The target is a GCN5-related N-acetyltransferase from Haliscomenobacter: MLQHLLTVETALITHRTVVRRFRENDGQNYFKLFQENLDQLESRYPPIVDQIPNQDNIEFFVRQKLAAWLTQTEYCLGVWDKESAVPIGLVRIADIDWSCSKGELYLFLDKTRHQKGIMTEVLQKVIHFVFHQLQLNKLVVRTESDNFAAQRLARKVGFLREGDIRAEYRRPSGEWVDLMIFGLLK

The starting design is a minibinder of 68 residues: MRPVGAVLFKDSKGNQYARILYEDGFVRGVRFSVFKKIVPEDKWGEIIILEAKSEDEAMRLMVEIADR

Predicted complex (target, then binder):
């Protein structure tokens, strides 16, 4: 139990990004980011969030993620471009089983930022944070079996394939999709 | 990891804090009394120390130190 995790803002500064938990006034910029990426957010498994916030509840969403940090049930990290301070993504460590010291990684990057190595750079820092500050032992990633970019990213940052689950997700179109499961040990 | 910099600031209630930047890019926020234990005063010449007037300025300064 990490009872004395830092009481003042924690951040991870990478070459091109600042990765940190939300602050009270981040909601509107994140709402804009979500709105600009609805197609991606609505179509890919796993969903980055259970329900994409709307204008009316975006500030409540931010407060819920901050509360989850305090209760150690979820660690929601925003990703900002270091130069422009524009939000560009989200990384969540969630579905945490403290008895096994295991968590699941959820990630999303703005569509205009793909294929530039940004999420690799971010995840290298996030994985270190998870293993050394949160003291988890394992991270799990699940992705659609045809999401080759996500699979490549997982392998690049050290995840190993642990299995496939047939017809585990049904797209809104009605199509069944297999999921691939990756694990990374400390 | 070794500290490479710190930004000192006060909140709206006058409490004094430090954000410590480590060489791996990790930032740790602590009270000033804790900062002095982590980085003793005789070691302050070995790192970059700046002061900020607000939390937003503190983050900007942390990024500036990290870019060096």
């Amino acid at each position: 139990m990490l009872q004395h995790l830092l009481t003042v803002e924690t951040a991870l500064i990478t070459h091109r990004t600042v990765v940190r938990r939300f602050r009270e006034n981040d909601g509107q910029n994140y709402f804009k980011l979500f709105q600009e990426n609805l197609d991606q957010l609505e179509s890919r498994y796993p969903p980055i969030v259970d329900q994409i916030p709307n204008q009316d509840n975006i500030e409540f969403f931010v407060r819920q993620k901050l509360a989850a940090w305090l209760t150690q049930t979820e660690y929601c990290l925003g990703v900002w471009d270091k130069e422009s301070a524009v939000p560009i993504g989200l990384v969540r460590i969630a579905d945490i089983d403290w008895s096994c010291s295991k968590g699941e990684l959820y990630l999303f990057l703005d569509k205009t930022r793909h294929q530039k190595g940004i999420m690799t750079e971010v995840l290298q820092k996030v994985i270190h944070f998870v293993f050394h500050q949160l003291q988890l032992n394992k991270l799990v990633v699940r992705t659609e079996s045809d999401n080759f970019a996500a699979q490549r990213l997982a392998r690049k940052v050290g995840f190993l394939r642990e299995g496939d689950i047939r017809a585990e997700y049904r797209r809104p179109s009605g199509e069944w999709v297999d999921l691939m499961i990756f694990g990374l040990l400390k | 990891m070794r500290p490479v910099g710190a930004v000192l600031f006060k909140d709206s209630k006058g409490n004094q804090y430090a954000r410590i930047l480590y060489e791996d890019g990790f930032v740790r926020g602590v009270r000033f009394s804790v900062f002095k234990k982590i980085v003793p005063e005789d070691k302050w010449g070995e790192i970059i120390i700046l002061e900020a007037k607000s939390e937003d300025e503190a983050m900007r300064l942390m990024v500036e130190i990290a870019d060096r």

At the site, the binder's third strand lies alongside a target strand, with binder G25 and V27 making backbone hydrogen bonds to target I13 and A11. Between them, binder F26 rests against target T10, L12 and Q133. The binder's third helix lies alongside, its D56 and D67 forming salt bridges with target R23 and K82.

Every structure and binding effect here is inferred by computation, and none is measured. Each candidate is built on the best design so far, the baseline, and replaces it only by doing better.

True or false: K to R at position 37, with I to L at position 65, would boost affinity. False; predicted affinity goes down. These residues, in the binder's first and third helices, have no lasting contact with the target, yet the candidate cannot be placed on it reliably. The contacts do not explain why.

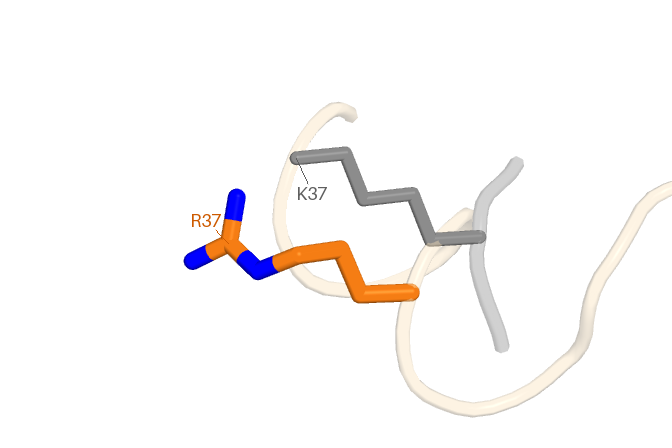
K to R at position 37, old side chain gray and new orange; target residues, blue in close-ups, are too distant to appear here. Each close-up shows one of several predicted models, with close polar atoms joined by dashes; only those that persist from model to model count as bonds in the text.

How would binding shift if the binder took on F to D at position 9? It is predicted to strengthen, and this becomes the baseline. Neither side chain at this first-strand position keeps contact with the target, so the benefit may be indirect, perhaps through the binder's own fold.

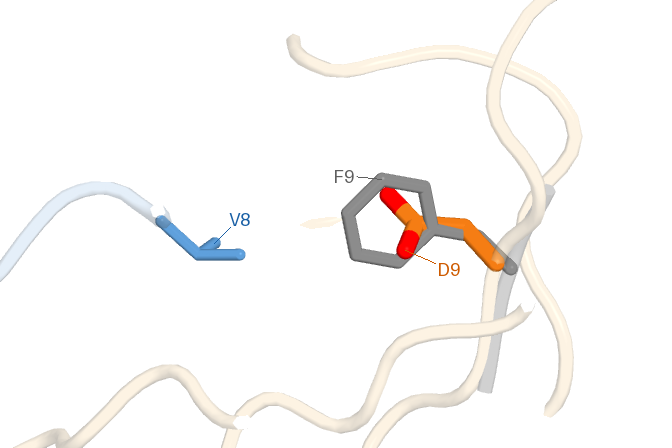
F to D at position 9, with target V8.

Better, worse or tie: which fits G to V at position 29? Worse, by prediction. This third-strand glycine grazes target L6, V8 and E9, and with valine no convincing complex emerges. A branched side chain may leave too little room for the strands to approach.

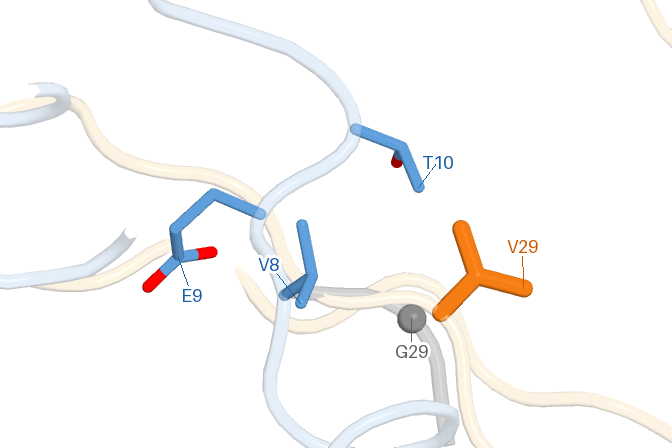
G to V at position 29, with target V8, E9 and T10.

What is the effect of V to E at position 34 with E to Q at position 55? Positive, as computed, and both carry forward. Position 34, in the first helix, holds no steady contact before or after. In the third helix, E55 only brushes target R23, whereas Q55 lies against it. That closer fit may help, but the two substitutions cannot be credited separately.

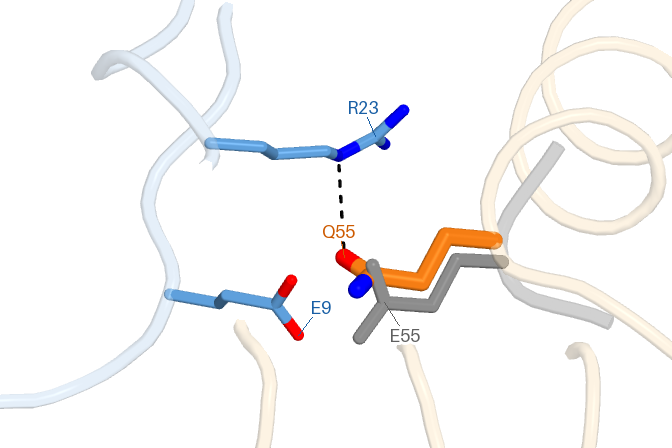
E to Q at position 55, with target E9 and R23.

Is this binder improved by F to A at position 26? It appears not; predicted binding worsens greatly. The baseline's ring extends from the third strand to target L12, F129 and Q133, while alanine merely skims target A11. A methyl group probably leaves this largely nonpolar patch uncovered.

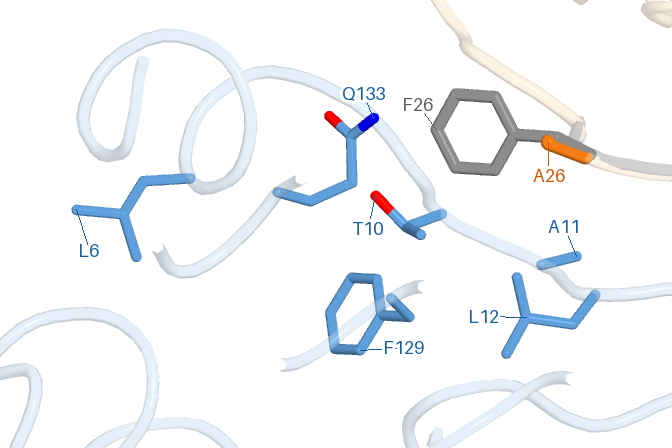
F to A at position 26, with target residues including A11, L12, F129 and Q133.

True or false: F to I at position 26 would raise affinity. False; modelled affinity falls. Isoleucine keeps target L12 but loses F129 and Q133, and a new contact between binder Y17 and target T7 does not make up the difference. Being hydrophobic seems insufficient without the ring's reach.

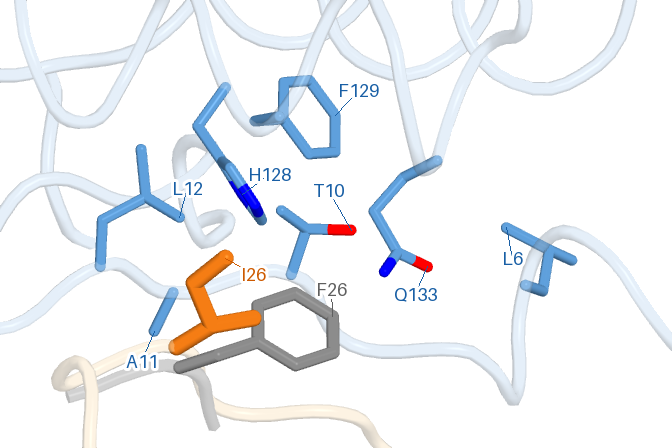
F to I at position 26, with target residues including L12, F129 and Q133.

How would binding shift with F to D at position 26 and D to A at position 56? It is expected to weaken sharply, and the binder finds no dependable placement. The ring against target L12, F129 and Q133 gives way to a charge that is costly to bury, while the third helix loses the acid that pairs with target R23. Either could contribute.

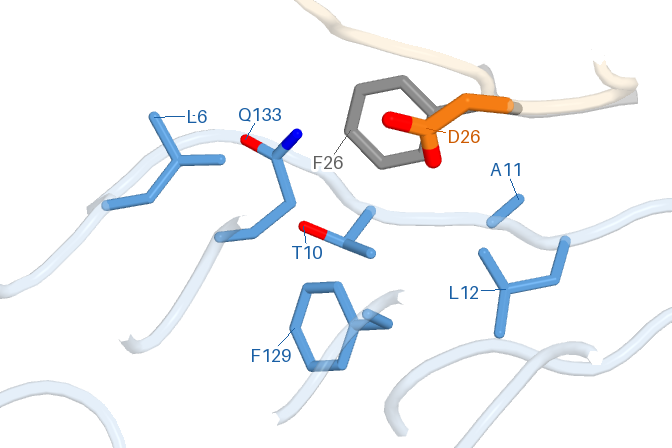
F to D at position 26, overlaid on the baseline's pose, with target residues including L12, F129 and Q133.

Would you tag A to V at position 66 better, worse or tie? A predicted tie, so alanine stays. Both side chains meet target I13 from the third helix. Contacts appear elsewhere, from binder R28, G29 and M59 to target H4, T7 and E9 respectively, but added contacts need not mean a better design.

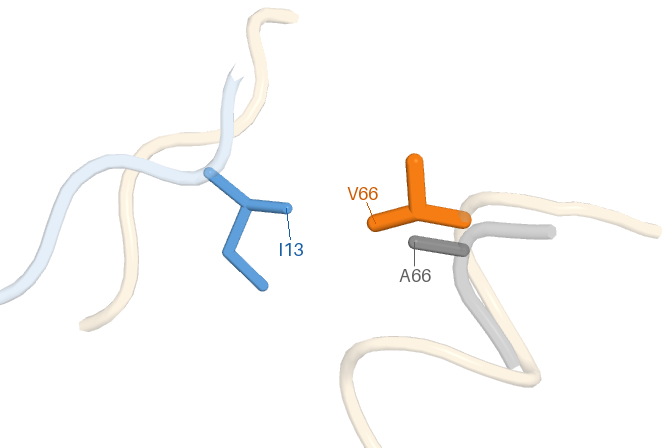
A to V at position 66, with target I13.

What verdict describes the effect of F to N at position 26 with M to E at position 59? Negative, and strongly so in the prediction. The ring serving target L12, F129 and Q133 and the third-helix methionine against target V18 both turn polar, and the bound arrangement becomes uncertain. Lost nonpolar packing is a plausible cause, though each substitution's share is unknown.

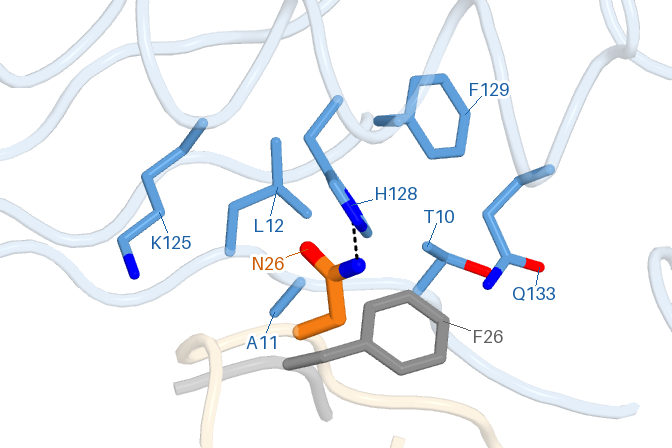
F to N at position 26, with target residues including L12, F129 and Q133.

Is the binder improved by D to G at position 56? It appears not; predicted binding hardly changes, and aspartate stays. The salt bridge to target R23 disappears, while binder R28, G29 and M59 pick up target H4, T7 and E9. The bridge may be dispensable or compensated, which points to position 26 as the likelier trouble when 26 and 56 change together.

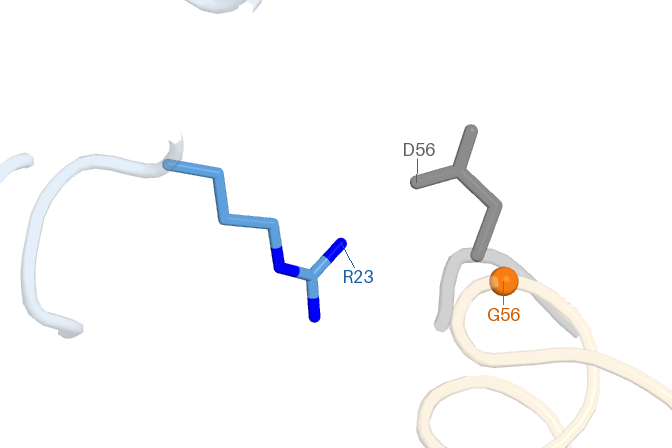
D to G at position 56, with target R23.

True or false: V to K at position 63 would boost affinity. False; computed affinity drops steeply. This third-helix valine leans on target K82, and the lysine candidate has no well-defined position on the target. Valine can pack against a lysine's hydrocarbon stem, whereas a second positive charge probably repels it.

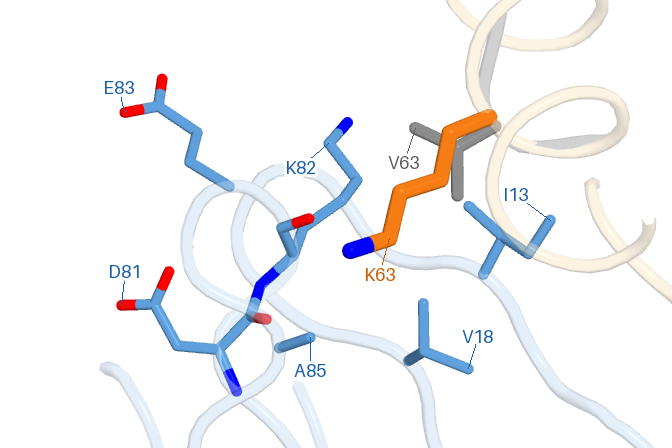
V to K at position 63, overlaid on the baseline's pose, with target residues including I13, V18 and K82.

How would binding respond to R to Y at position 19? It is predicted to weaken. Arginine reaches from the second strand to form a salt bridge with target E9, but tyrosine only glances off target T10. A neutral ring seems a poor replacement for that charge pairing.

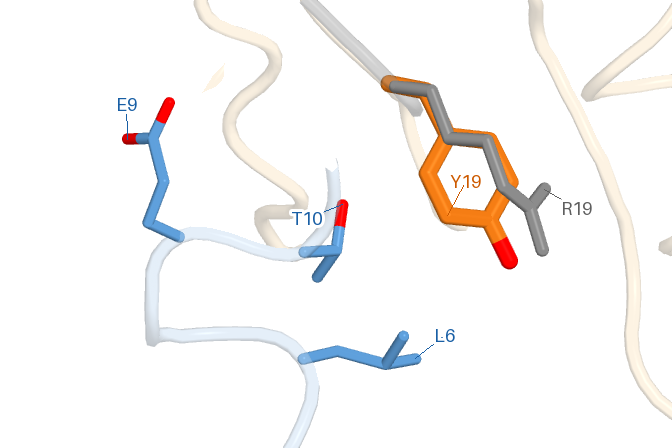
R to Y at position 19, with target L6, E9 and T10.

Better, worse or tie for M to F at position 62? Worse, by a wide predicted margin. The third-helix methionine makes only faint contact with target I13, and phenylalanine yields no trustworthy complex. A rigid ring may crowd a space that a flexible chain tolerates.

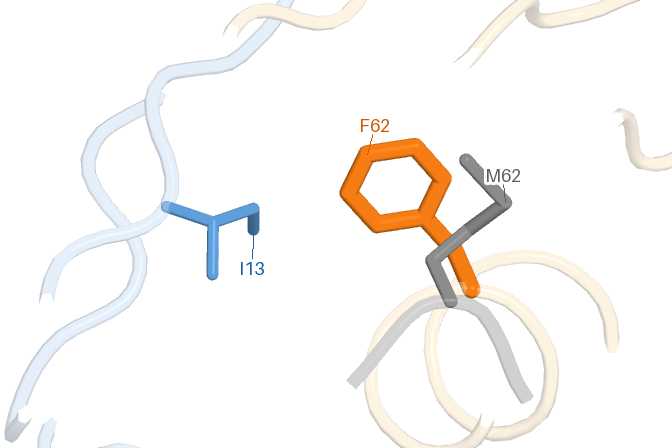
M to F at position 62, with target I13.

What is the effect of G to A at position 29 with Q to S at position 55? Negative, with a large computed loss. In the baseline, binder G29 shares a backbone hydrogen bond with target E9, and binder Q55 rests on target R23; the candidate cannot be positioned with confidence. Together with the valine result, this suggests little room at position 29, although the shorter serine at 55 may also matter.

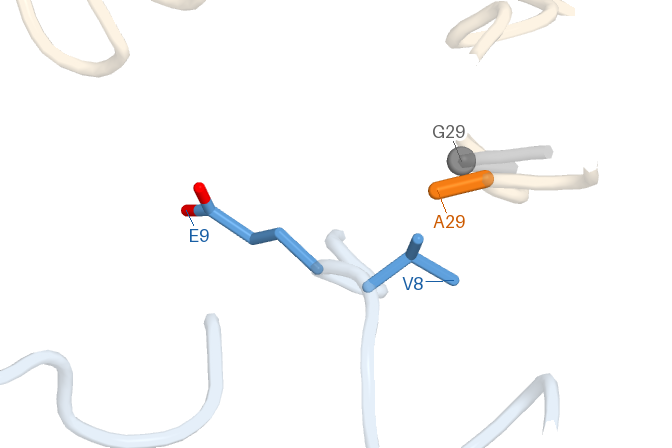
G to A at position 29, with target V8 and E9.

Is this binder improved by G to D at position 25? It appears so; predicted binding strengthens, and D25 joins the baseline. Aspartate preserves the backbone hydrogen bond to target I13, packs against target I13 and K125, and forms a salt bridge with that lysine. Binder D24 also gains a hydrogen bond to target H128, and binder M59 meets target E9. This glycine site apparently has room for a side chain, with a complementary charge in reach.

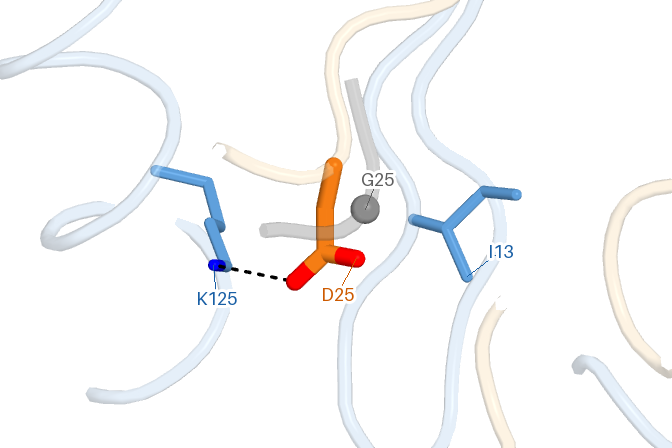
G to D at position 25, with target I13 and K125.

True or false: R to Q at position 28, with M to A at position 62, would raise affinity. True; predicted affinity goes up, and both are kept. On the third strand, arginine's packing against target H4 gives way to a hydrogen bond from glutamine to target T7. Position 62 still only grazes target I13, while binder M59 gains target A11. The new hydrogen bond, the reduced bulk or both could be responsible.

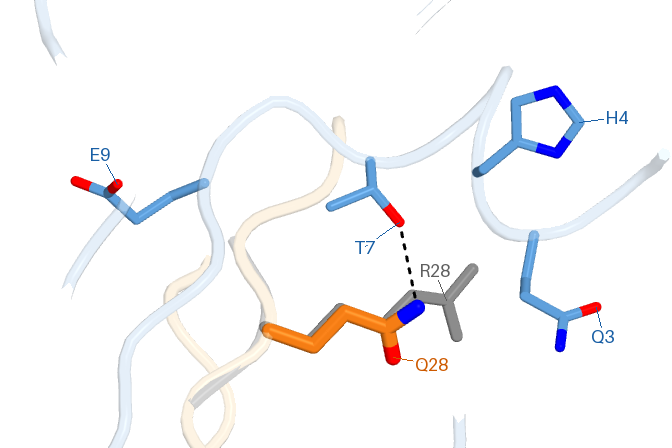
R to Q at position 28, with target Q3, H4, T7 and E9.

How would binding shift with F to V at position 26 and D to Q at position 56? It is expected to weaken. Valine retains target L12 but misses F129 and Q133, and glutamine loses the link to target R23. Binder Q28 gains a hydrogen bond to target T10, while binder D24 loses its backbone bond to target K125. The earlier single substitutions make the missing ring the likelier cause.

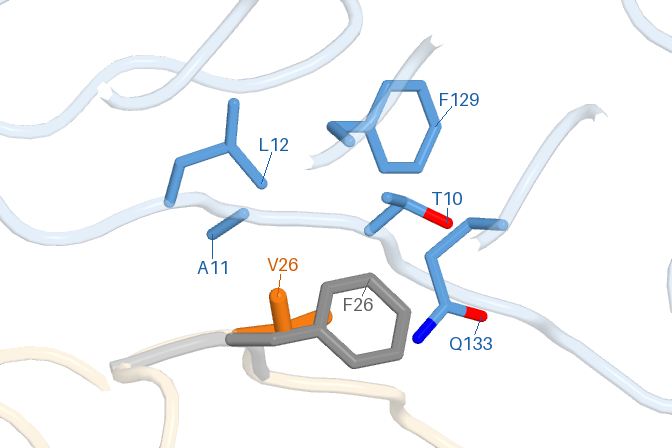
F to V at position 26, with target residues including L12, F129 and Q133.

Which tag suits D to N at position 25 with A to L at position 66: better, worse or tie? Worse, and by a lot in the prediction. Asparagine keeps its hold on target I13 and adds a hydrogen bond there, but gives up the salt bridge to target K125. Leucine, like alanine, contacts target I13. Elsewhere, binder D24, G29 and M59 lose links to target H128, V8 and A11. The missing charge may be costly, or leucine may push the partners apart; this pair cannot tell us which.

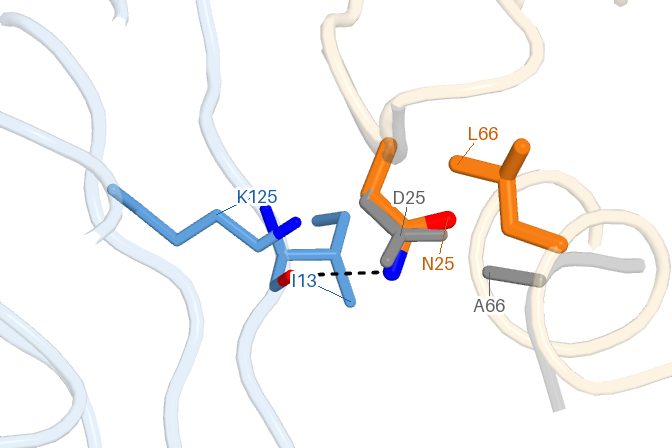
D to N at position 25 and A to L at position 66, with target I13 and K125.

The best design overall carries D9, D25, Q28, E34, Q55 and A62, and is predicted to bind far better than the start, with a confidently modelled interface: MRPVGAVLDKDSKGNQYARILYEDDFVQGVRFSEFKKIVPEDKWGEIIILEAKSQDEAMRLAVEIADR

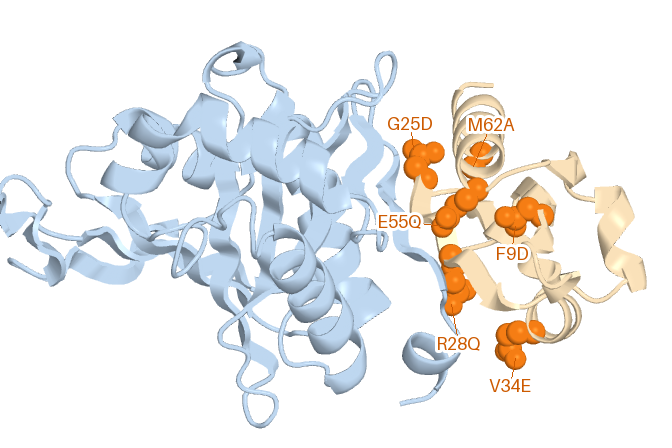
The whole final complex, target pale blue and binder pale orange, with side chains that differ from the start as orange spheres.

So what does this target want? The predictions favor a binder strand paired with the target's, through backbone bonds from binder positions 25, 27 and 29 to target I13, A11, E9 and V8. Along it, they favor aspartate at 25 facing target K125, glycine at 29, and phenylalanine at 26 covering target L12, F129 and Q133. Glutamine at 28 and alanine at 62 are favored as a pair, as are glutamate at 34 and glutamine at 55, which end up against target L6 and R23.

On the third helix, the favored design presents nonpolar M59, V63 and A66 to the surface around target A11, I13 and V18. Binder D56 and D67 pair with target R23 and K82, although the first bridge appears optional. The predictions argue against smaller or polar residues at 26, added bulk at 29, a ring at 62, a positive charge at 63, and trading the arginine at 19 for tyrosine.